Mutating a minibinder against a Rhodobacterales DUF5333 protein

The target is a DUF5333 domain-containing protein from Rhodobacterales: MFRLTQIALALSLTVTAGMAQALPPLGDNPRVRAEFLSAAVGDEIRKNCPTISARFFRVMARAKELEDYALSLGYTKDDITRMRKDPANKAELKRLRDTYLAQNGVTPGDAESYCRLGLAEIEKNSLTGWLLRAN

The starting binder is a helical minibinder of 66 residues: MDELVRELLRRAKEEGPGFIYRQIPSEEAGRIDQEKLRDILREVAEIDDRAEAARRFLEFLMEELR

Folding the sequences together gives this model.
């Protein structure tokens, strides 16, 4: 009787402690991923389409709101910095960006293909399009 | 004022969205109320005229850093 009680308490404590300790990697968060991808796609469009520019203050507002979101989940500013600077995360973001561009008819070196995508994103007011302005 | 506006817009163009991920006016960031910063960024994000948005933001910074 006494030994069964001790075994049950030990198992309960082990399970509870293990489940309580870790936030998942911030770079795996779906909102963070979607918003970083949208910003990366938008930046590539503005660099390659001379008639589209970034809405600088919308980019700032979204980034501030995303920071506040991560802090509200319990991440620190250091967690956010590490996620941004992590070479694996940067490489993954570049790969996702390039895949999105290719899937949407962009040909590297073809400014018109970037402009077409940028205008389509603006028209449908996508996450990417909201960050852009056609001049 | 126009000179400061042009310089802000030049930095934004050159640094791109990566500038925004850092979010911090580096020198005096600790003096800026973060809730007021969020609020002004929401306000100026809806201003279509880039120069007017930049002027409004610069006016905010000058007041906060006075």
């Amino acid at each position: 009787m006494f030994r069964l009680t001790q075994i049950a308490l030990a198992l309960s404590l082990t399970v509870t402690a293990g489940m309580a300790q870790a936030l998942p990697p911030l770079g795996d968060n779906p909102r963070v991923r979607a918003e970083f991808l949208s910003a990366a796609v938008g930046d590539e469009i503005r660099k390659n389409c001379p008639t589209i520019s970034a809405r600088f203050f919308r980019v700032m507002a979204r980034a501030k709101e995303l920071e506040d979101y991560a802090l509200s989940l319990g991440y620190t500013k250091d967690d956010i910095t590490r996620m941004r600077k992590d070479p694996a995360n940067k490489a993954e973001l570049k790969r996702l960006r390039d895949t999105y561009l290719a899937q949407n008819g962009v040909t590297p070196g073809d400014a018109e293909s970037y402009c077409r995508l940028g205008l389509a994103e603006i028209e449908k007011n996508s996450l990417t399009g909201w960050l852009l302005r056609a001049n | 004022m126009d000179e400061l506006v042009r310089e802000l817009l030049r930095r934004a163009k050159e640094e791109g969205p990566g500038f925004i991920y850092r979010q911090i006016p580096s020198e005096e960031a600790g003096r800026i109320d973060q809730e007021k910063l969020r609020d002004i960024l929401r306000e100026v994000a809806e201003i279509d005229d880039r120069a007017e948005a930049a002027r409004r933001f610069l006016e905010f910074l000058m007041e906060e850093l006075r």

The site centres on a target helix that displays the hydrophobic residues Phe56, Phe57, Val59 and Met60. Charged target residues surround this patch, including Arg55, Arg58, Lys64, Glu65, Arg84 and Arg133. All structures and outcomes here are computer predictions, not measurements. Each mutant is made from, and compared with, the best design so far, called the parent.

Mutant 1. R50E reverses a charge in binder helix 5, where Arg50 lies close to target Arg133. Predicted binding is much stronger, and this mutant becomes the parent. Glu50 forms a salt bridge with Arg133 and a hydrogen bond to the backbone of target Phe56, so the gain probably comes from turning repulsion into attraction.

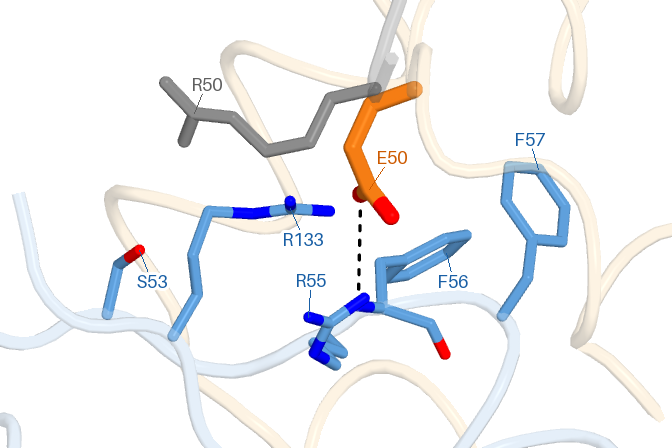
R50E, with the old side chain in gray, the new one in orange, and target residues including Phe56 and Arg133 in blue. Each close-up shows one of several predicted models, with close polar atoms joined by dashes; the text counts only contacts that most of the models share.

Mutant 2. L41F enlarges a leucine in binder helix 4 that rests against target Met60, Ala61 and Lys64. The mutant ranks far lower, so Leu41 stays. Phenylalanine reaches the same residues, but binder Leu8 and Pro17 lose contacts, suggesting that the bulky ring disturbs the fit elsewhere.

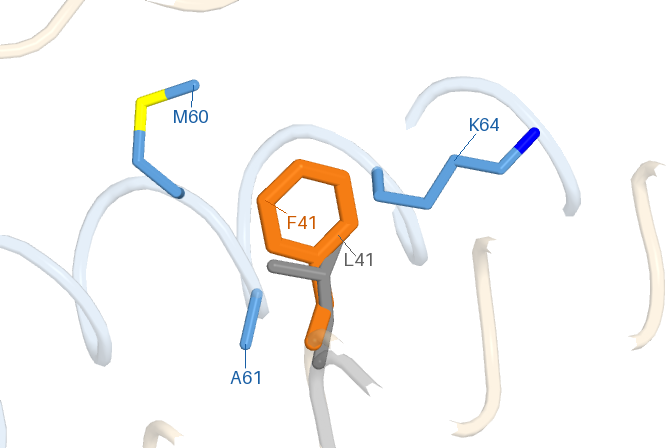
L41F beside target Met60, Ala61 and Lys64.

Mutant 3. A54S adds a hydroxyl where binder helix 5 meets target Phe57. The mutation is predicted to be harmful and is dropped. Serine still touches Phe57, while binder Tyr21 gains target Met60 and binder Pro17 leaves target Asp43 and Arg46. A polar group may be costly to bury against the ring.

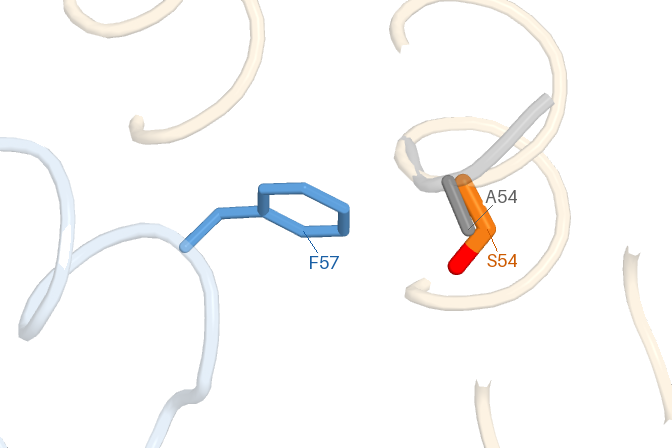
A54S beside target Phe57.

Mutant 4. A12F places a ring in binder helix 1, where alanine touches target Phe56. Predicted binding is about the same, and the parent is kept. Phe12 reaches target Phe56, Phe57 and Met60, and binder Phe19 and Ile20 gain contacts, though binder Leu8 loses Phe56. More contacts need not mean a better design.

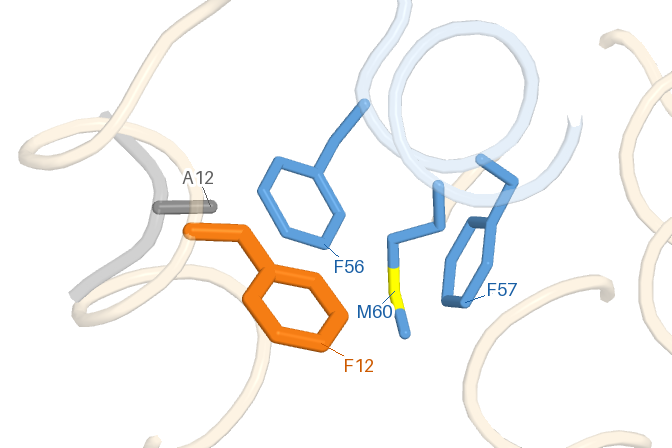
A12F with target Phe56, Phe57 and Met60.

Mutant 5. I20A trims an isoleucine in binder helix 2 that lies on target Phe56 and Met60. This mutant is predicted to bind better and becomes the parent. Ala20 sits against target Val59 and Met60. The small side chain may let the helices settle together more easily, and alanine also favors helix formation.

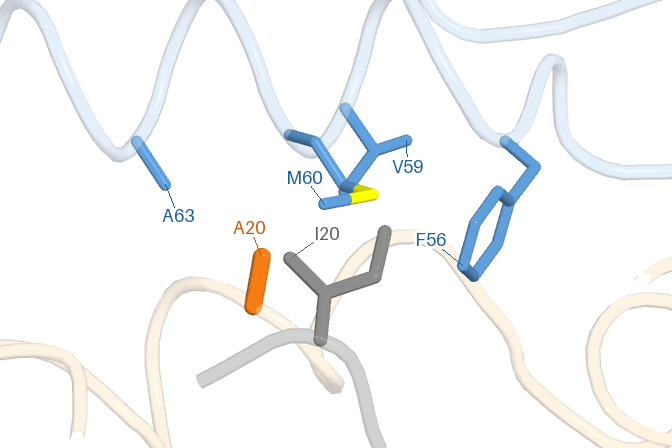
I20A with target Phe56, Val59, Met60 and Ala63.

Mutant 6. F19I replaces a ring in binder helix 2 that contacts target Phe56. The mutant is inferior by the score and is set aside. Ile19 finds no lasting partner on the target, and binder Glu50 loses its hydrogen bond to the Phe56 backbone. Isoleucine probably lacks the ring's reach and flat surface.

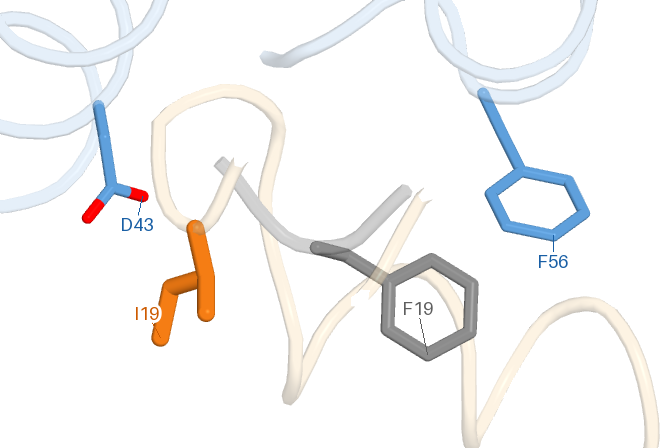
F19I with target Asp43 and Phe56.

Mutant 7. R38E reverses a charge in binder helix 4, where the parent's Arg38 forms a salt bridge with target Asp68. Predicted binding is much weaker, and Arg38 is retained. The mutant cannot be placed reliably on the target, so its contacts are unknown. Repulsion between Glu38 and Asp68 is a plausible cause.

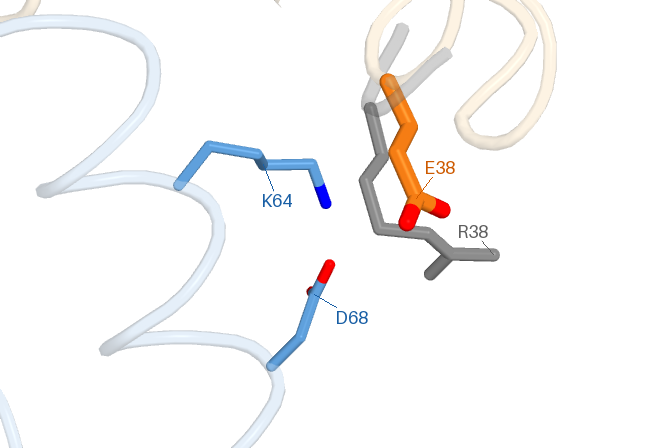
R38E with target Lys64 and Asp68.

Mutant 8. L41G removes the side chain with which binder helix 4 covers target Met60, Ala61 and Lys64. The mutation is predicted to be very harmful and is discarded. Glycine only grazes target Phe57, Met60 and Ala61, and binder Glu50 loses its hydrogen bond to the target backbone. With both a larger and a smaller residue ranking far lower, leucine appears to match the available space.

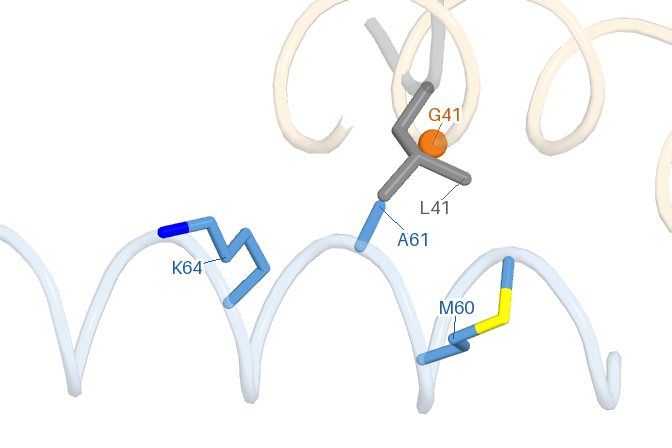
L41G beside target Met60, Ala61 and Lys64.

Mutant 9. A12D puts a charge in binder helix 1, in place of the methyl group facing target Phe56. The mutant is predicted to bind much worse, leaving the parent unchanged. Asp12 still meets Phe56, but the binder shifts, separating its Ala20 from target Val59 and its Tyr21 from target Phe36. The carboxylate probably pays to shed water beside a ring that cannot offset its charge.

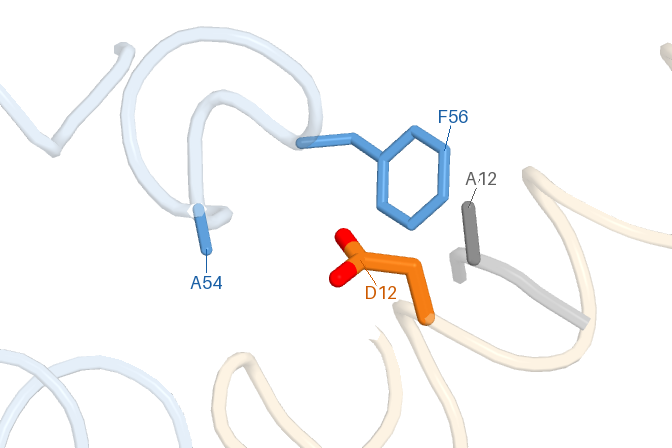
A12D with target Ala54 and Phe56.

Mutant 10. A45D introduces an acid in binder helix 4, where alanine rests against target Arg58. It ranks far lower and is not carried forward. No dependable binding arrangement emerges. Although an arginine is nearby, the spot may be too tight for aspartate to form a useful salt bridge.

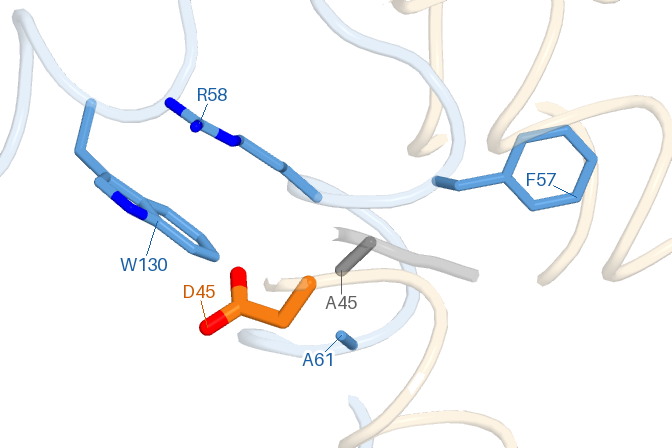
A45D, laid onto the parent's pose, with target Phe57, Arg58, Ala61 and Trp130.

Mutant 11. Q23L replaces a glutamine in binder helix 2 that only brushes target Arg84. The mutant is superior by the score and takes over as parent. Leu23 lies against target Phe56 and Met60, probably extending the binder's cover of the hydrophobic patch.

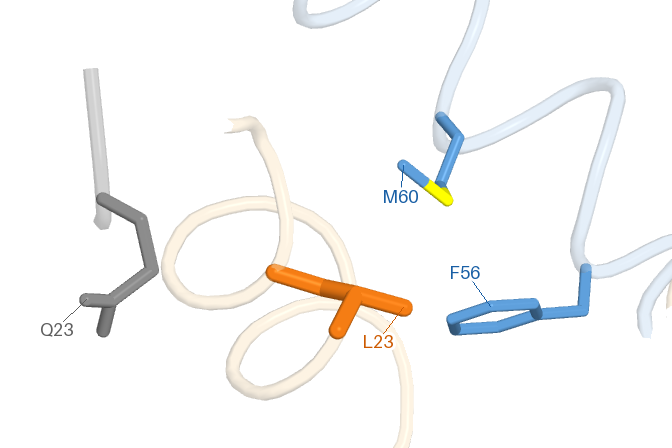
Q23L, with the earlier binder laid onto the mutant's pose, beside target Phe56 and Met60.

Mutant 12. F19V puts a small branched residue where binder Phe19 meets target Phe56. Predicted binding is weaker, so Phe19 stays. Valine touches Phe56 and binder Arg38 gains contact with target Lys64, but binder Ile24 loses target Ala63 and Lys64. As with isoleucine, a branched aliphatic group seems a poor substitute for the ring.

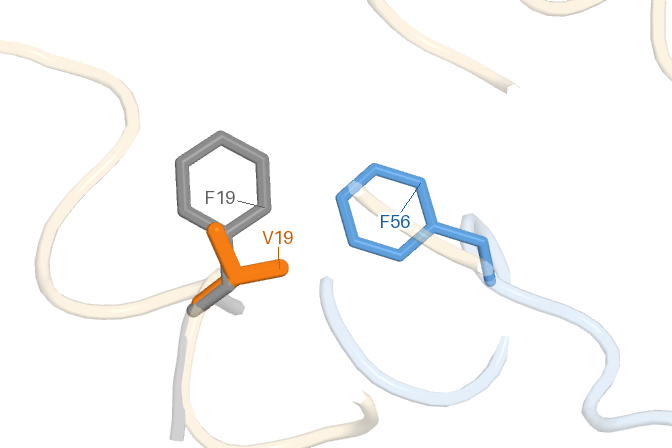
F19V beside target Phe56.

Mutant 13. E27Q neutralizes a glutamate in binder helix 3 that has no consistent contact with the target. The mutation is predicted to be harmless but brings no gain, and the parent stands. Gln27 just skims target Lys77, so this position is probably too peripheral for the change to matter.

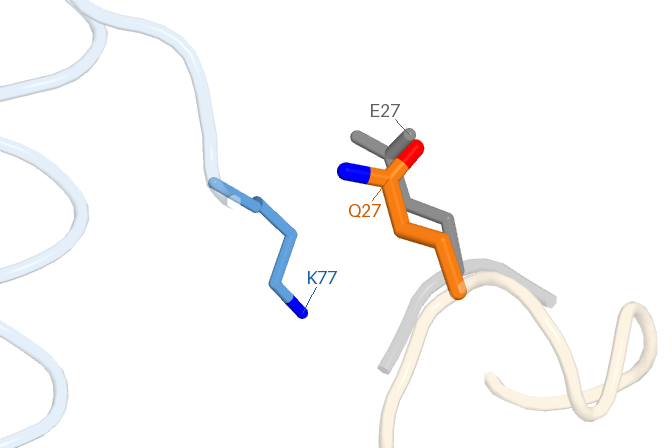
E27Q near target Lys77.

Mutant 14. A12V adds two methyl groups to binder Ala12, which faces target Phe56. The mutant ranks lower and is dropped. Valine keeps that contact, but binder Leu8 loses Phe56, binder Lys13 loses its backbone hydrogen bond with target Arg46, and binder Pro17 changes partners. Since phenylalanine is tolerated here, the likely problem is less valine's size than its branching next to the helical backbone.

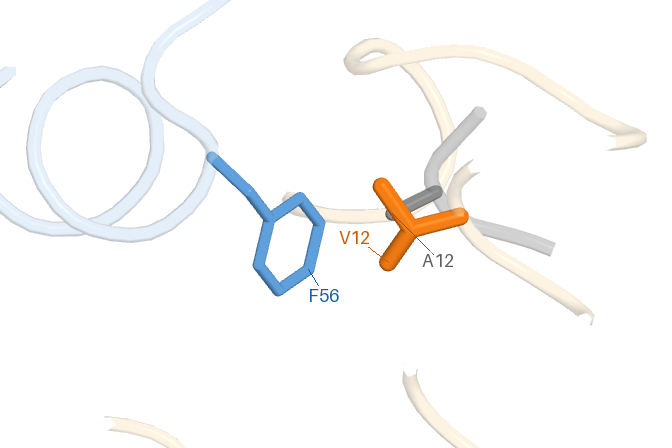
A12V beside target Phe56.

Mutant 15. I24L moves the branch point of a side chain in binder helix 2 that touches target Ala63 and Lys64. The mutant ranks about level with the parent, which is kept. Leu24 holds both contacts and adds target Met60, suggesting that either hydrophobic shape serves.

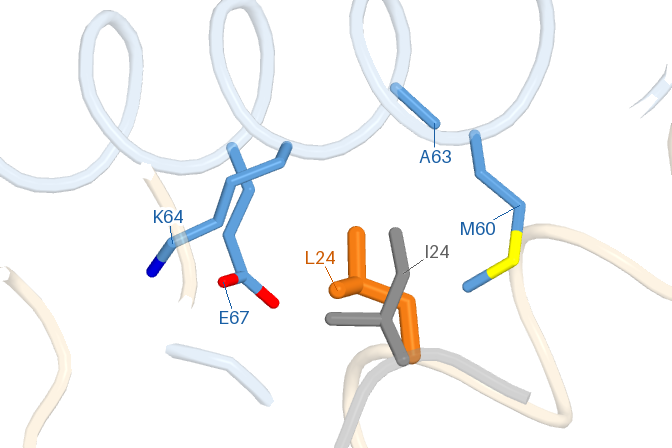
I24L with target Met60, Ala63, Lys64 and Glu67.

Mutant 16. L23Y puts an aromatic residue in place of binder Leu23, which covers target Phe56 and Met60. This mutant is predicted to bind worse, and leucine remains. Tyr23 keeps only Met60, while binder Ile24 comes away from target Ala63 and Lys64. The longer, rigid side chain may keep helix 2 from seating closely.

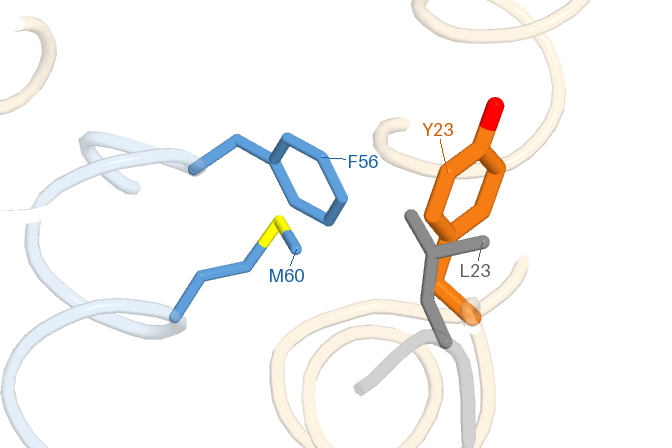
L23Y beside target Phe56 and Met60.

Mutant 17. P25E replaces a proline in binder helix 2 that makes no persistent target contact. The mutation is predicted to be helpful and is kept. Glu25 rests against target Thr81, hydrogen-bonds to it and forms a salt bridge with target Arg84, while binder Ile24 gains target Glu67. The new polar pairs probably explain the gain, though removing proline may also relax the backbone.

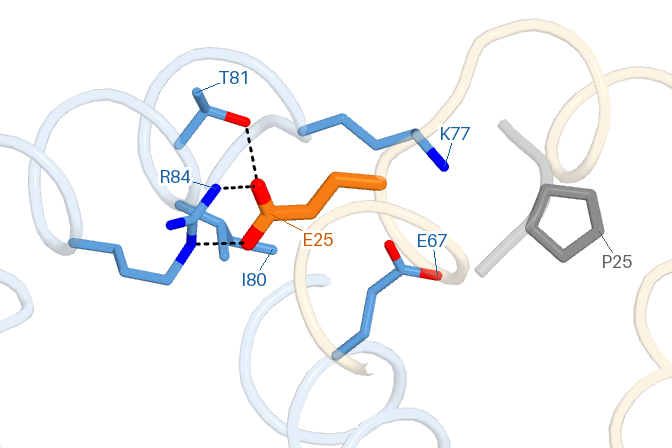
P25E, with the earlier binder laid onto the mutant's pose, near target Glu67, Lys77, Thr81 and Arg84.

The best design overall carries I20A/Q23L/P25E/R50E and is predicted to bind much better than the starting binder, with a confidently modelled interface. Its sequence is: MDELVRELLRRAKEEGPGFAYRLIESEEAGRIDQEKLRDILREVAEIDDEAEAARRFLEFLMEELR

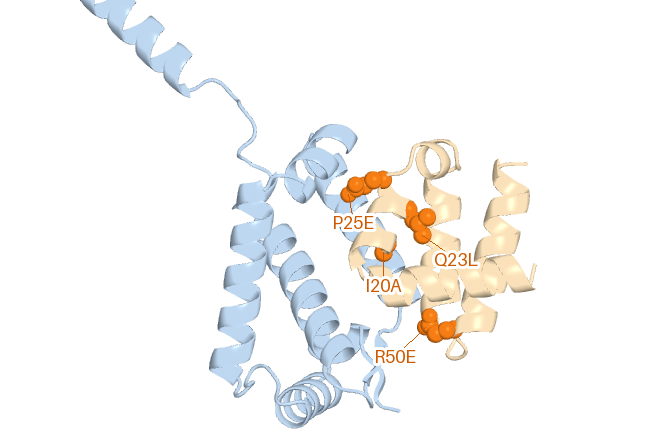
The final complex, with the target in pale blue, the binder in pale orange and the mutated side chains as orange spheres.

The predictions favor a closely fitted nonpolar surface over target Phe56, Phe57 and Met60. On the binder, that means leucine at 41 and 23, an aromatic ring at 19, isoleucine or leucine at 24, and alanine at 20 and 54. Binder position 12 accepts alanine or phenylalanine, and alanine suits position 45, against target Arg58.

Around this core, the predictions favor complementary charges: binder Arg38 opposite target Asp68, binder Glu25 opposite target Arg84, and binder Glu50 in place of an arginine near target Arg133. The Glu50 salt bridge is not among the final model's contacts, so removing the repulsion may matter more than that particular pair.

The binder changes to avoid, by these predictions, are like charges facing the target at 38 or 50, aspartate at 12 or 45, serine at 54, and side chains branched next to the backbone at 12 or 19. Size also needs matching position by position, since both phenylalanine and glycine at 41, and tyrosine at 23, give weaker predicted binding than leucine.